Student: A phenylalanine sits on one strand of this site, offering its aromatic ring to a binder. The target is an IPExxxVDY family protein from Flavobacteriaceae: MRTFKLDFDDFLDDDFELLAIHTTLESYHLAYFMNLTFDIQFKKSELIQDFDFYEFNDEKNKSLWNLVANKGVQEQADTLEEQSTLFFEAKSNRVYLLPEYKKVDYLVKIEHNTYNTQNLISKMNTIPQIITTFVIDVPTLKSKNNLIFY

The starting binder is a nanobody, numbered sequentially rather than by an antibody scheme: QVQLQESGGGLVAAGGSLRLSCAASGNISNVVMYGWYRQAPGKERELVASIHSDGSTNYADSVKGRFTISRDNAKNTVYLAMASLKPEDTAVYYCAAFARSEGWTSPEDFDITDYWGQGTQVTVSS

The two are predicted to dock like this:
Amino acid sequence: MRTFKLDFDDFLDDDFELLAIHTTLESYHLAYFMNLTFDIQFKKSELIQDFDFYEFNDEKNKSLWNLVANKGVQEQADTLEEQSTLFFEAKSNRVYLLPEYKKVDYLVKIEHNTYNTQNLISKMNTIPQIITTFVIDVPTLKSKNNLIFY
Amino acid sequence: QVQLQESGGGLVAAGGSLRLSCAASGNISNVVMYGWYRQAPGKERELVASIHSDGSTNYADSVKGRFTISRDNAKNTVYLAMASLKPEDTAVYYCAAFARSEGWTSPEDFDITDYWGQGTQVTVSS
Repeated sequence: MRTFKLDFDDFLDDDFELLAIHTTLESYHLAYFMNLTFDIQFKKSELIQDFDFYEFNDEKNKSLWNLVANKGVQEQADTLEEQSTLFFEAKSNRVYLLPEYKKVDYLVKIEHNTYNTQNLISKMNTIPQIITTFVIDVPTLKSKNNLIFY
Repeated sequence: QVQLQESGGGLVAAGGSLRLSCAASGNISNVVMYGWYRQAPGKERELVASIHSDGSTNYADSVKGRFTISRDNAKNTVYLAMASLKPEDTAVYYCAAFARSEGWTSPEDFDITDYWGQGTQVTVSS
């Protein structure tokens, strides 16, 4: 019997891979190419406010794929002080899903991943306009809770 | 910090072949991807072929099976071998390199800088 003194991290499915992607592709285009490359069916979802978000529930393999833009636009969640709010609106009104990875364009989370990690990266690199793909070491992430999509 | 010089462009008859070269110099150890791009008059610049540091390659559908990207690490040169050329392949071809920043010490500070050559004209006559 697991104890509830443990935080929500003990209830998170920690059997997932997290890929970081640097690319010039728009989110819909990346989703389209990933659907072709991995034979999956990403569908756009509004579950995550401020960020382009796609999901594919692979029921055959019991795997869940999420594609999310790391850079988003926030209008009402600019909760900084009034002067800071004005500066954000003047600058870009930009938010990040993983702020420690500001230069990453997209994140791919694959729960119960059936691919070898090396094969994942190699297949990603066959997609047009992918500049680089790398694995993020999730246990070291400070913003880990931002990866809870439900 | 990365310098790129293309060569090998020119006029070629349809069905012919041409090989482009891109000599890379400077701080190239941080390059994660080299790409050949092309821009035809009135069109956006498009990726033609890419080669990643792990050796993976990618091709635009329009050139797949006709073009081959390769790299000679000893000469720091990326090649685009173009065969079965068509008039629609007429464009200025650019070499690009995408490099991690020199100060990058962890994935958390990951930053990519793009470098471009001056371009070389390829013209395919019918």

Tutor: That ring is the target's F134, near its I131 and T132. All structures here are computed, and whether binding rises or falls is a prediction that no measurement confirms. Each step alters the best design so far, the template.

Student: The first step is H52F. The binder's H52, in CDR2, rests against the target's N125 and hydrogen-bonds to the backbone of its I130 and I131. What happens?

Tutor: The variant is predicted to bind more weakly, and no reliable pose emerges. Phenylalanine keeps a flat ring but lacks histidine's nitrogens, so it probably leaves those backbone groups without a partner.

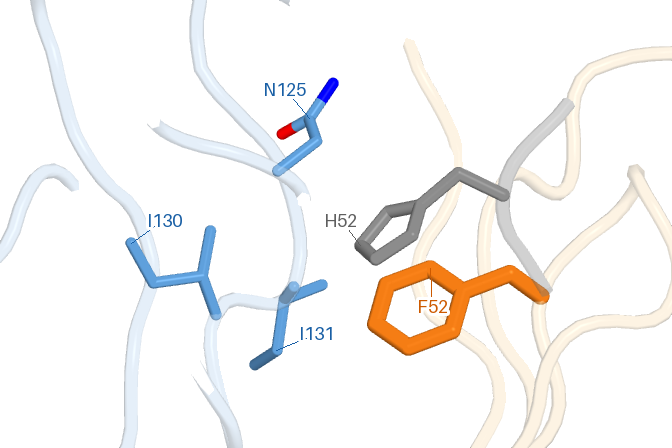
H52F beside the target's N125, I130 and I131, with the old side chain gray, the new one orange and target residues blue. Throughout, dashed lines are the polar contacts of just the one model drawn; the discussion ignores those that don't recur across predictions.

Student: What about H52E, facing the same asparagine and backbone?

Tutor: It too is expected to be a weaker binder, with its placement uncertain. Glutamate is polar, but it is flexible and, when charged, cannot donate a hydrogen bond. The site seems to need histidine's particular shape and bonding.

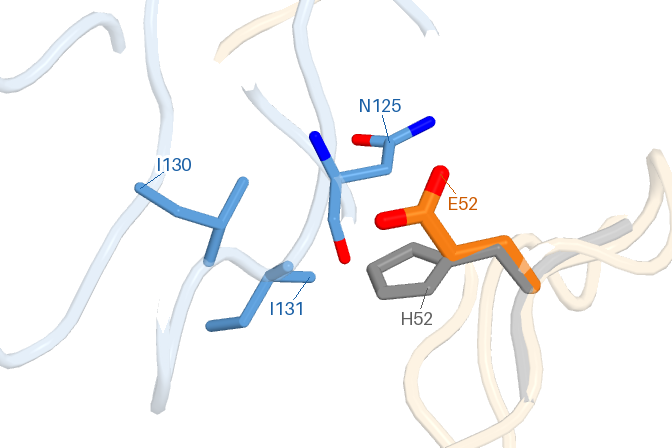
H52E laid onto the earlier pose, with the target's N125, I130 and I131.

Student: Next come D54Y and T57L in CDR2. The binder's D54 hydrogen-bonds to the target's N125, while its T57 only grazes the target's T126.

Tutor: The pair is predicted to bind more weakly, and the complex cannot be modelled with confidence. Losing a short polar partner for that helix may be costly, though either replacement could be responsible.

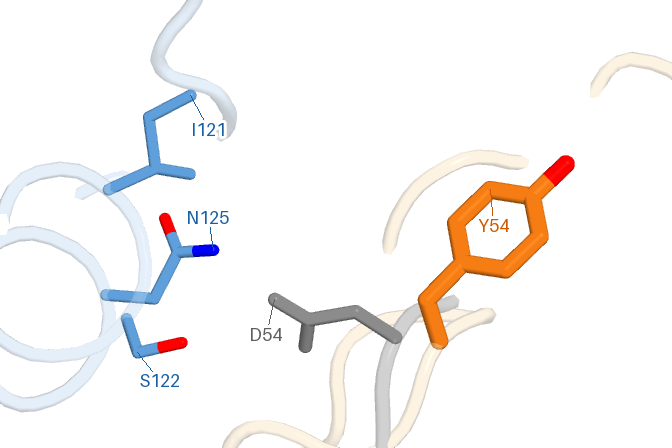
D54Y laid onto the earlier pose, near the target's I121, S122 and N125.

Student: Suppose H52F comes with S56V, E102V and T113I. Besides the histidine's contacts, the binder's S56 brushes the target's S122 and N125; its E102 and T113 have no steady partner.

Tutor: Expect a weaker binder, again without a dependable pose. H52F does that alone, so we learn only that the added hydrophobic residues do not rescue it.

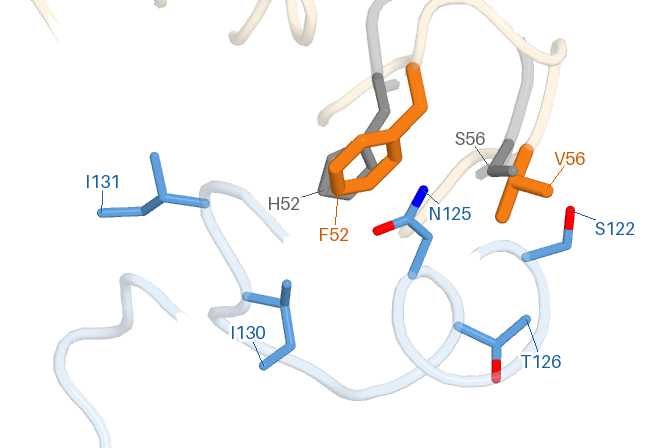
H52F and S56V with the target's S122, N125, T126, I130 and I131.

Student: What do F98Y and F110Y do in CDR3? The binder's F98 lies against the target's I131, and its F110 against the target's T132 and F134.

Tutor: This design is predicted to bind more tightly and becomes the template. The binder's Y98 stays on the target's I131, while Y110 keeps the target's F134 and trades T132 for K103 and V104. Tyrosine preserves the ring and adds a hydroxyl, which may suit a partly polar surface. Neither replacement can be credited separately.

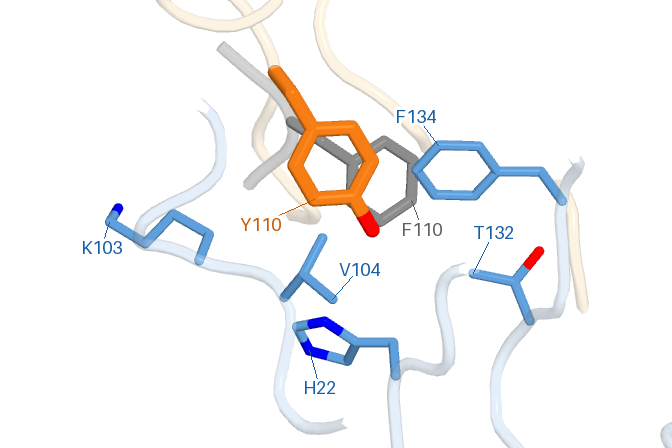
F110Y among the target's H22, K103, V104, T132 and F134.

Student: And D114E? The binder's D114, also in CDR3, makes no lasting contact with the target.

Tutor: It is expected to be a stronger binder, so E114 joins both tyrosines in the template. The longer side chain keeps the charge and still has no steady partner on the target. The contacts do not explain the gain.

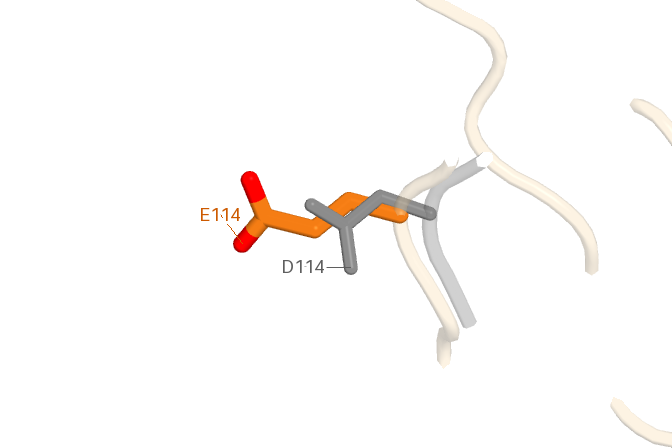
D114E, with no target residue close enough to draw.

Student: Now take T105S with E108S. The binder's T105 has no regular contact, and its E108 just reaches the target's E100.

Tutor: Together they are predicted to bind more weakly. The binder's S108 forms a backbone-to-backbone hydrogen bond with the target's E100, and its H52 and S56 gain bonds to the target's backbone at I131 and S122. However, the binder's W104 leaves the target's F134. Perhaps CDR3 settles less favorably; new hydrogen bonds do not guarantee improvement.

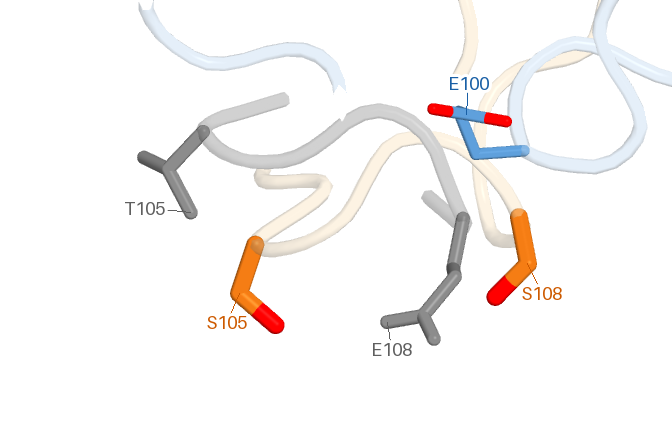
E108S and T105S, with the target's E100.

Student: What about E108S alone, changing only that glancing contact with the target's E100?

Tutor: This is also expected to be a weaker binder, so T105S is not needed for a decline. The serine skims the target's E100 much as glutamate does, leaving the cause unclear. The template keeps E108.

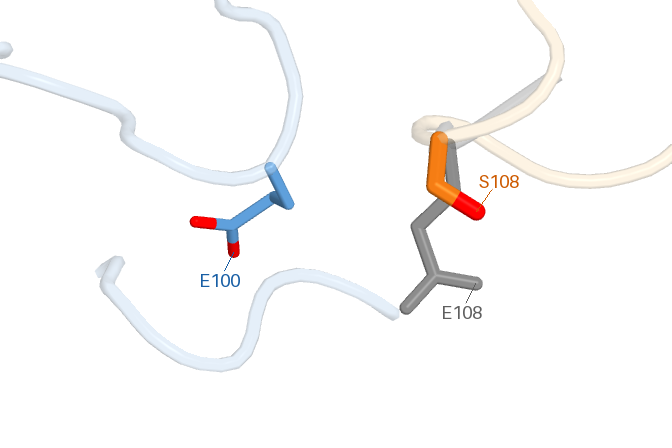
E108S near the target's E100.

Student: The next step pairs S56T with S101A. In this template the binder's S56 sits against the target's N125, and its S101 has no stable contact.

Tutor: Predicted binding is about the same, and the template stands. The binder's T56 touches the target's T126 as well as N125, plausibly through its extra methyl group, while A101 finds no partner. The broader contact brings no clear benefit.

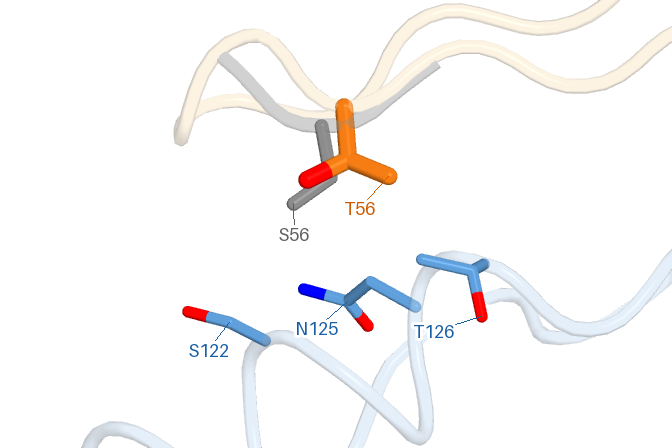
S56T beside the target's S122, N125 and T126.

Student: Consider H52R, N58K, P107L and E108Y. The binder's H52 meets the target's N125 and the I130 backbone. Its N58 lies against the target's T126 and P128, bonding to the T126 backbone. Its P107 rests on the target's E100 and Y101, and its E108 grazes that E100.

Tutor: The variant is predicted to bind far more weakly, with no trustworthy pose. Long cationic side chains may fit poorly where compact ones meet the target's backbone. But CDR3 changes too, so the cause cannot be isolated.

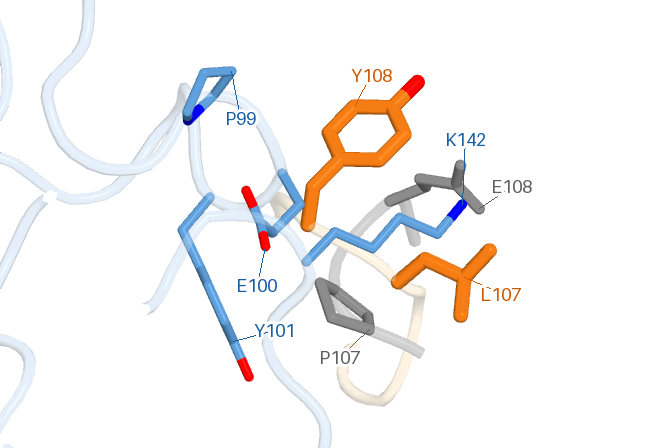
E108Y and P107L laid onto the earlier pose, near the target's P99, E100, Y101 and K142.

Student: How about S56G, W104P, P107T and I112P? The binder's S56 touches the target's N125, its W104 the target's F134, its P107 the target's E100 and Y101, and its I112 the target's H22.

Tutor: That is expected to be a much weaker binder, and its position on the target is unresolved. Proline restricts the backbone, so adding two and removing another could reshape CDR3. Glycine also removes the side chain facing the helix.

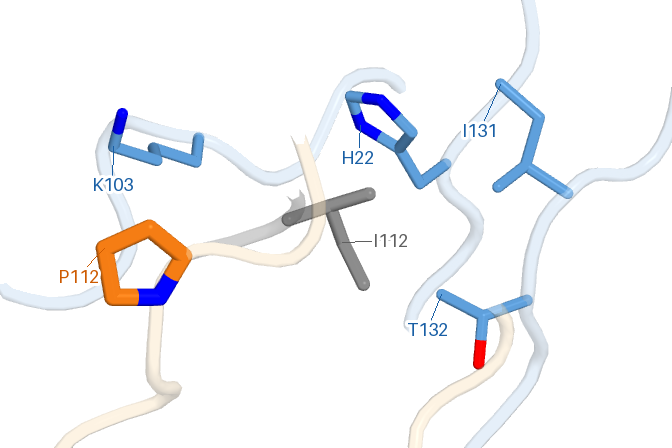
I112P with the target's H22, K103, I131 and T132.

Student: What if S56T accompanies D109E? The binder's S56 leans on the target's N125, and its D109 has no consistent contact.

Tutor: Predicted binding is essentially unchanged, so neither is carried forward here. The binder's T56 again spans the target's N125 and T126, and E109 gains no partner. Its Y110 picks up the target's Y101 while its W104 loses the target's F134, shifts that may offset each other.

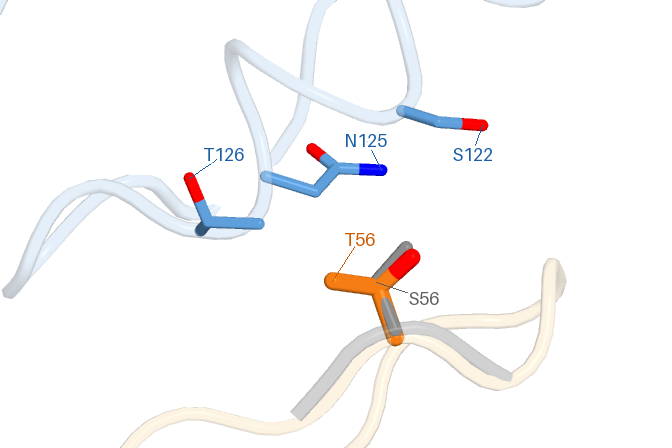
S56T, from the variant with D109E, beside the target's S122, N125 and T126.

Student: Now combine S56T, S101A, W104S and D109E. The binder's S56 contacts the target's N125 and its W104 the target's F134; its S101 and D109 lack steady partners.

Tutor: This one is predicted to bind more tightly, and all four replacements enter the template. The binder's T56 covers the target's N125 and T126, E109 brushes the target's Y101, and A101 and S104 hold no steady contact. The binder's R100 now lies against the target's F134, its Y110 backbone bonds to the target's H22, and its H52 bonds to the target's I131 backbone. Meanwhile, the binder's D54 loses a bond to the target's S122, and its P107 loosens from the target's E100 and Y101.

Removing the bulky tryptophan may let CDR3 resettle around the target's F134. Still, no variant isolates W104S, so the credit belongs to the combination.

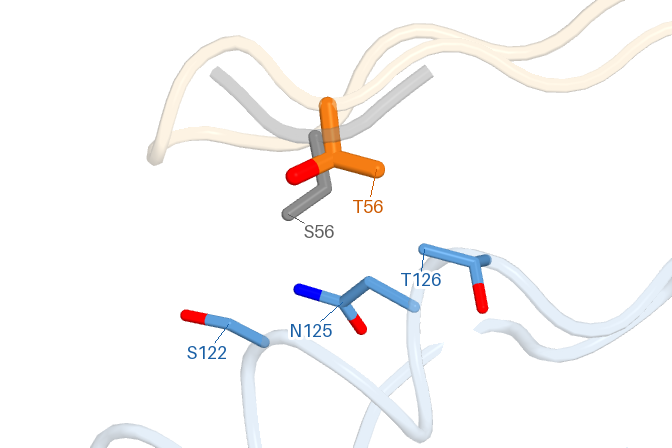
S56T, from the variant with S101A, W104S and D109E, beside the target's S122, N125 and T126.

Student: What follows from H52A with P107A? The binder's H52 contacts the target's N125 and the backbone of I130 and I131, while its P107 now only skims the target's E100 and Y101.

Tutor: The design is expected to be a far weaker binder, with no convincing pose. Alanine cannot supply the histidine's side-chain hydrogen bonds, which is the likelier cause, although losing proline's rigidity could contribute.

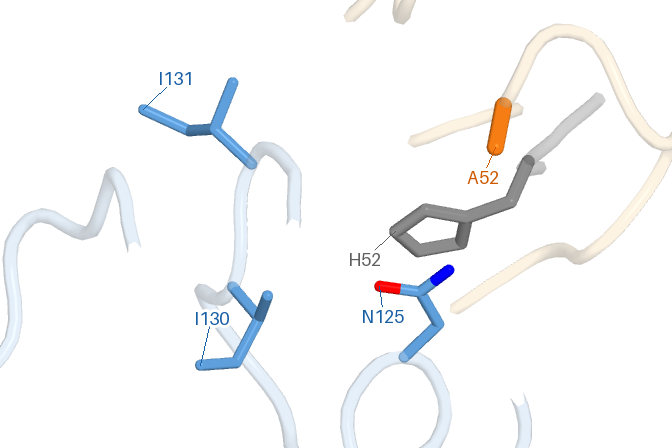
H52A with the target's N125, I130 and I131.

Student: And H52F, E102P, Y110F and I112F? The binder's H52 has those same partners, and its E102 no steady one. Its Y110 lies against the target's Y101, F134 and I136, hydrogen-bonding to H22 through its own backbone and to the backbone of the target's D137. Its I112 nestles against the target's H22, I131 and F134.

Tutor: It is predicted to bind much more weakly, and no arrangement is modelled reliably. H52F is already unfavorable alone. Y110F also removes a hydroxyl that may bond to the target's D137 backbone, and I112F could crowd its neighbors, but these effects cannot be separated.

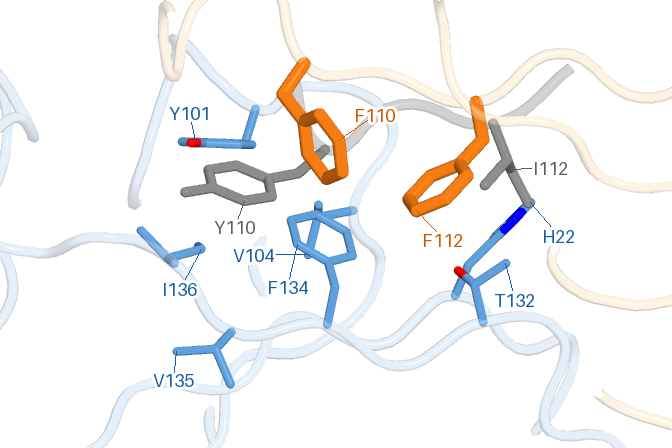
Y110F and I112F among the target's H22, Y101, V104, T132, F134, V135 and I136.

Student: Which design is best overall?

Tutor: The template carrying S56T, F98Y, S101A, W104S, D109E, F110Y and D114E. It is expected to be a much stronger binder than the start, with moderate confidence in its modelled interface: QVQLQESGGGLVAAGGSLRLSCAASGNISNVVMYGWYRQAPGKERELVASIHSDGTTNYADSVKGRFTISRDNAKNTVYLAMASLKPEDTAVYYCAAYARAEGSTSPEEYDITEYWGQGTQVTVSS

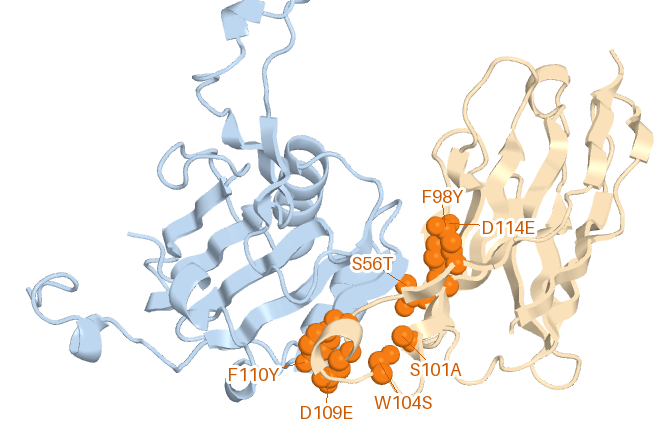
The whole final complex, with the target pale blue, the binder pale orange and side chains that differ from the start as orange spheres.

Student: So what does this target want from a binder?

Tutor: In CDR2, the predictions favor histidine at 52, bonding to the target's backbone at I130 and I131; every variant replacing it fares worse. The target's N125 is met by short polar side chains, the binder's D54 and either serine or threonine at 56.

Along the target's strands, they favor rings and hydrophobic surfaces. The binder's M33, Y98 and I112 cover the target's I131, its V32 meets the target's T132, and its R100, Y110 and I112 surround the target's F134. At the edges, the binder's L47 meets the target's Q129 and its D111 the target's K103. Tyrosines at binder positions 98 and 110 are favored as a pair, as are glutamates at 108 and 114 for less evident reasons, while tryptophan at 104 is dispensable in the final combination.

The predictions argue against replacing the binder's H52 or shortening its E108 to serine. Less firmly, because those replacements come in groups, they discourage bulky CDR2 side chains and moving prolines around in CDR3.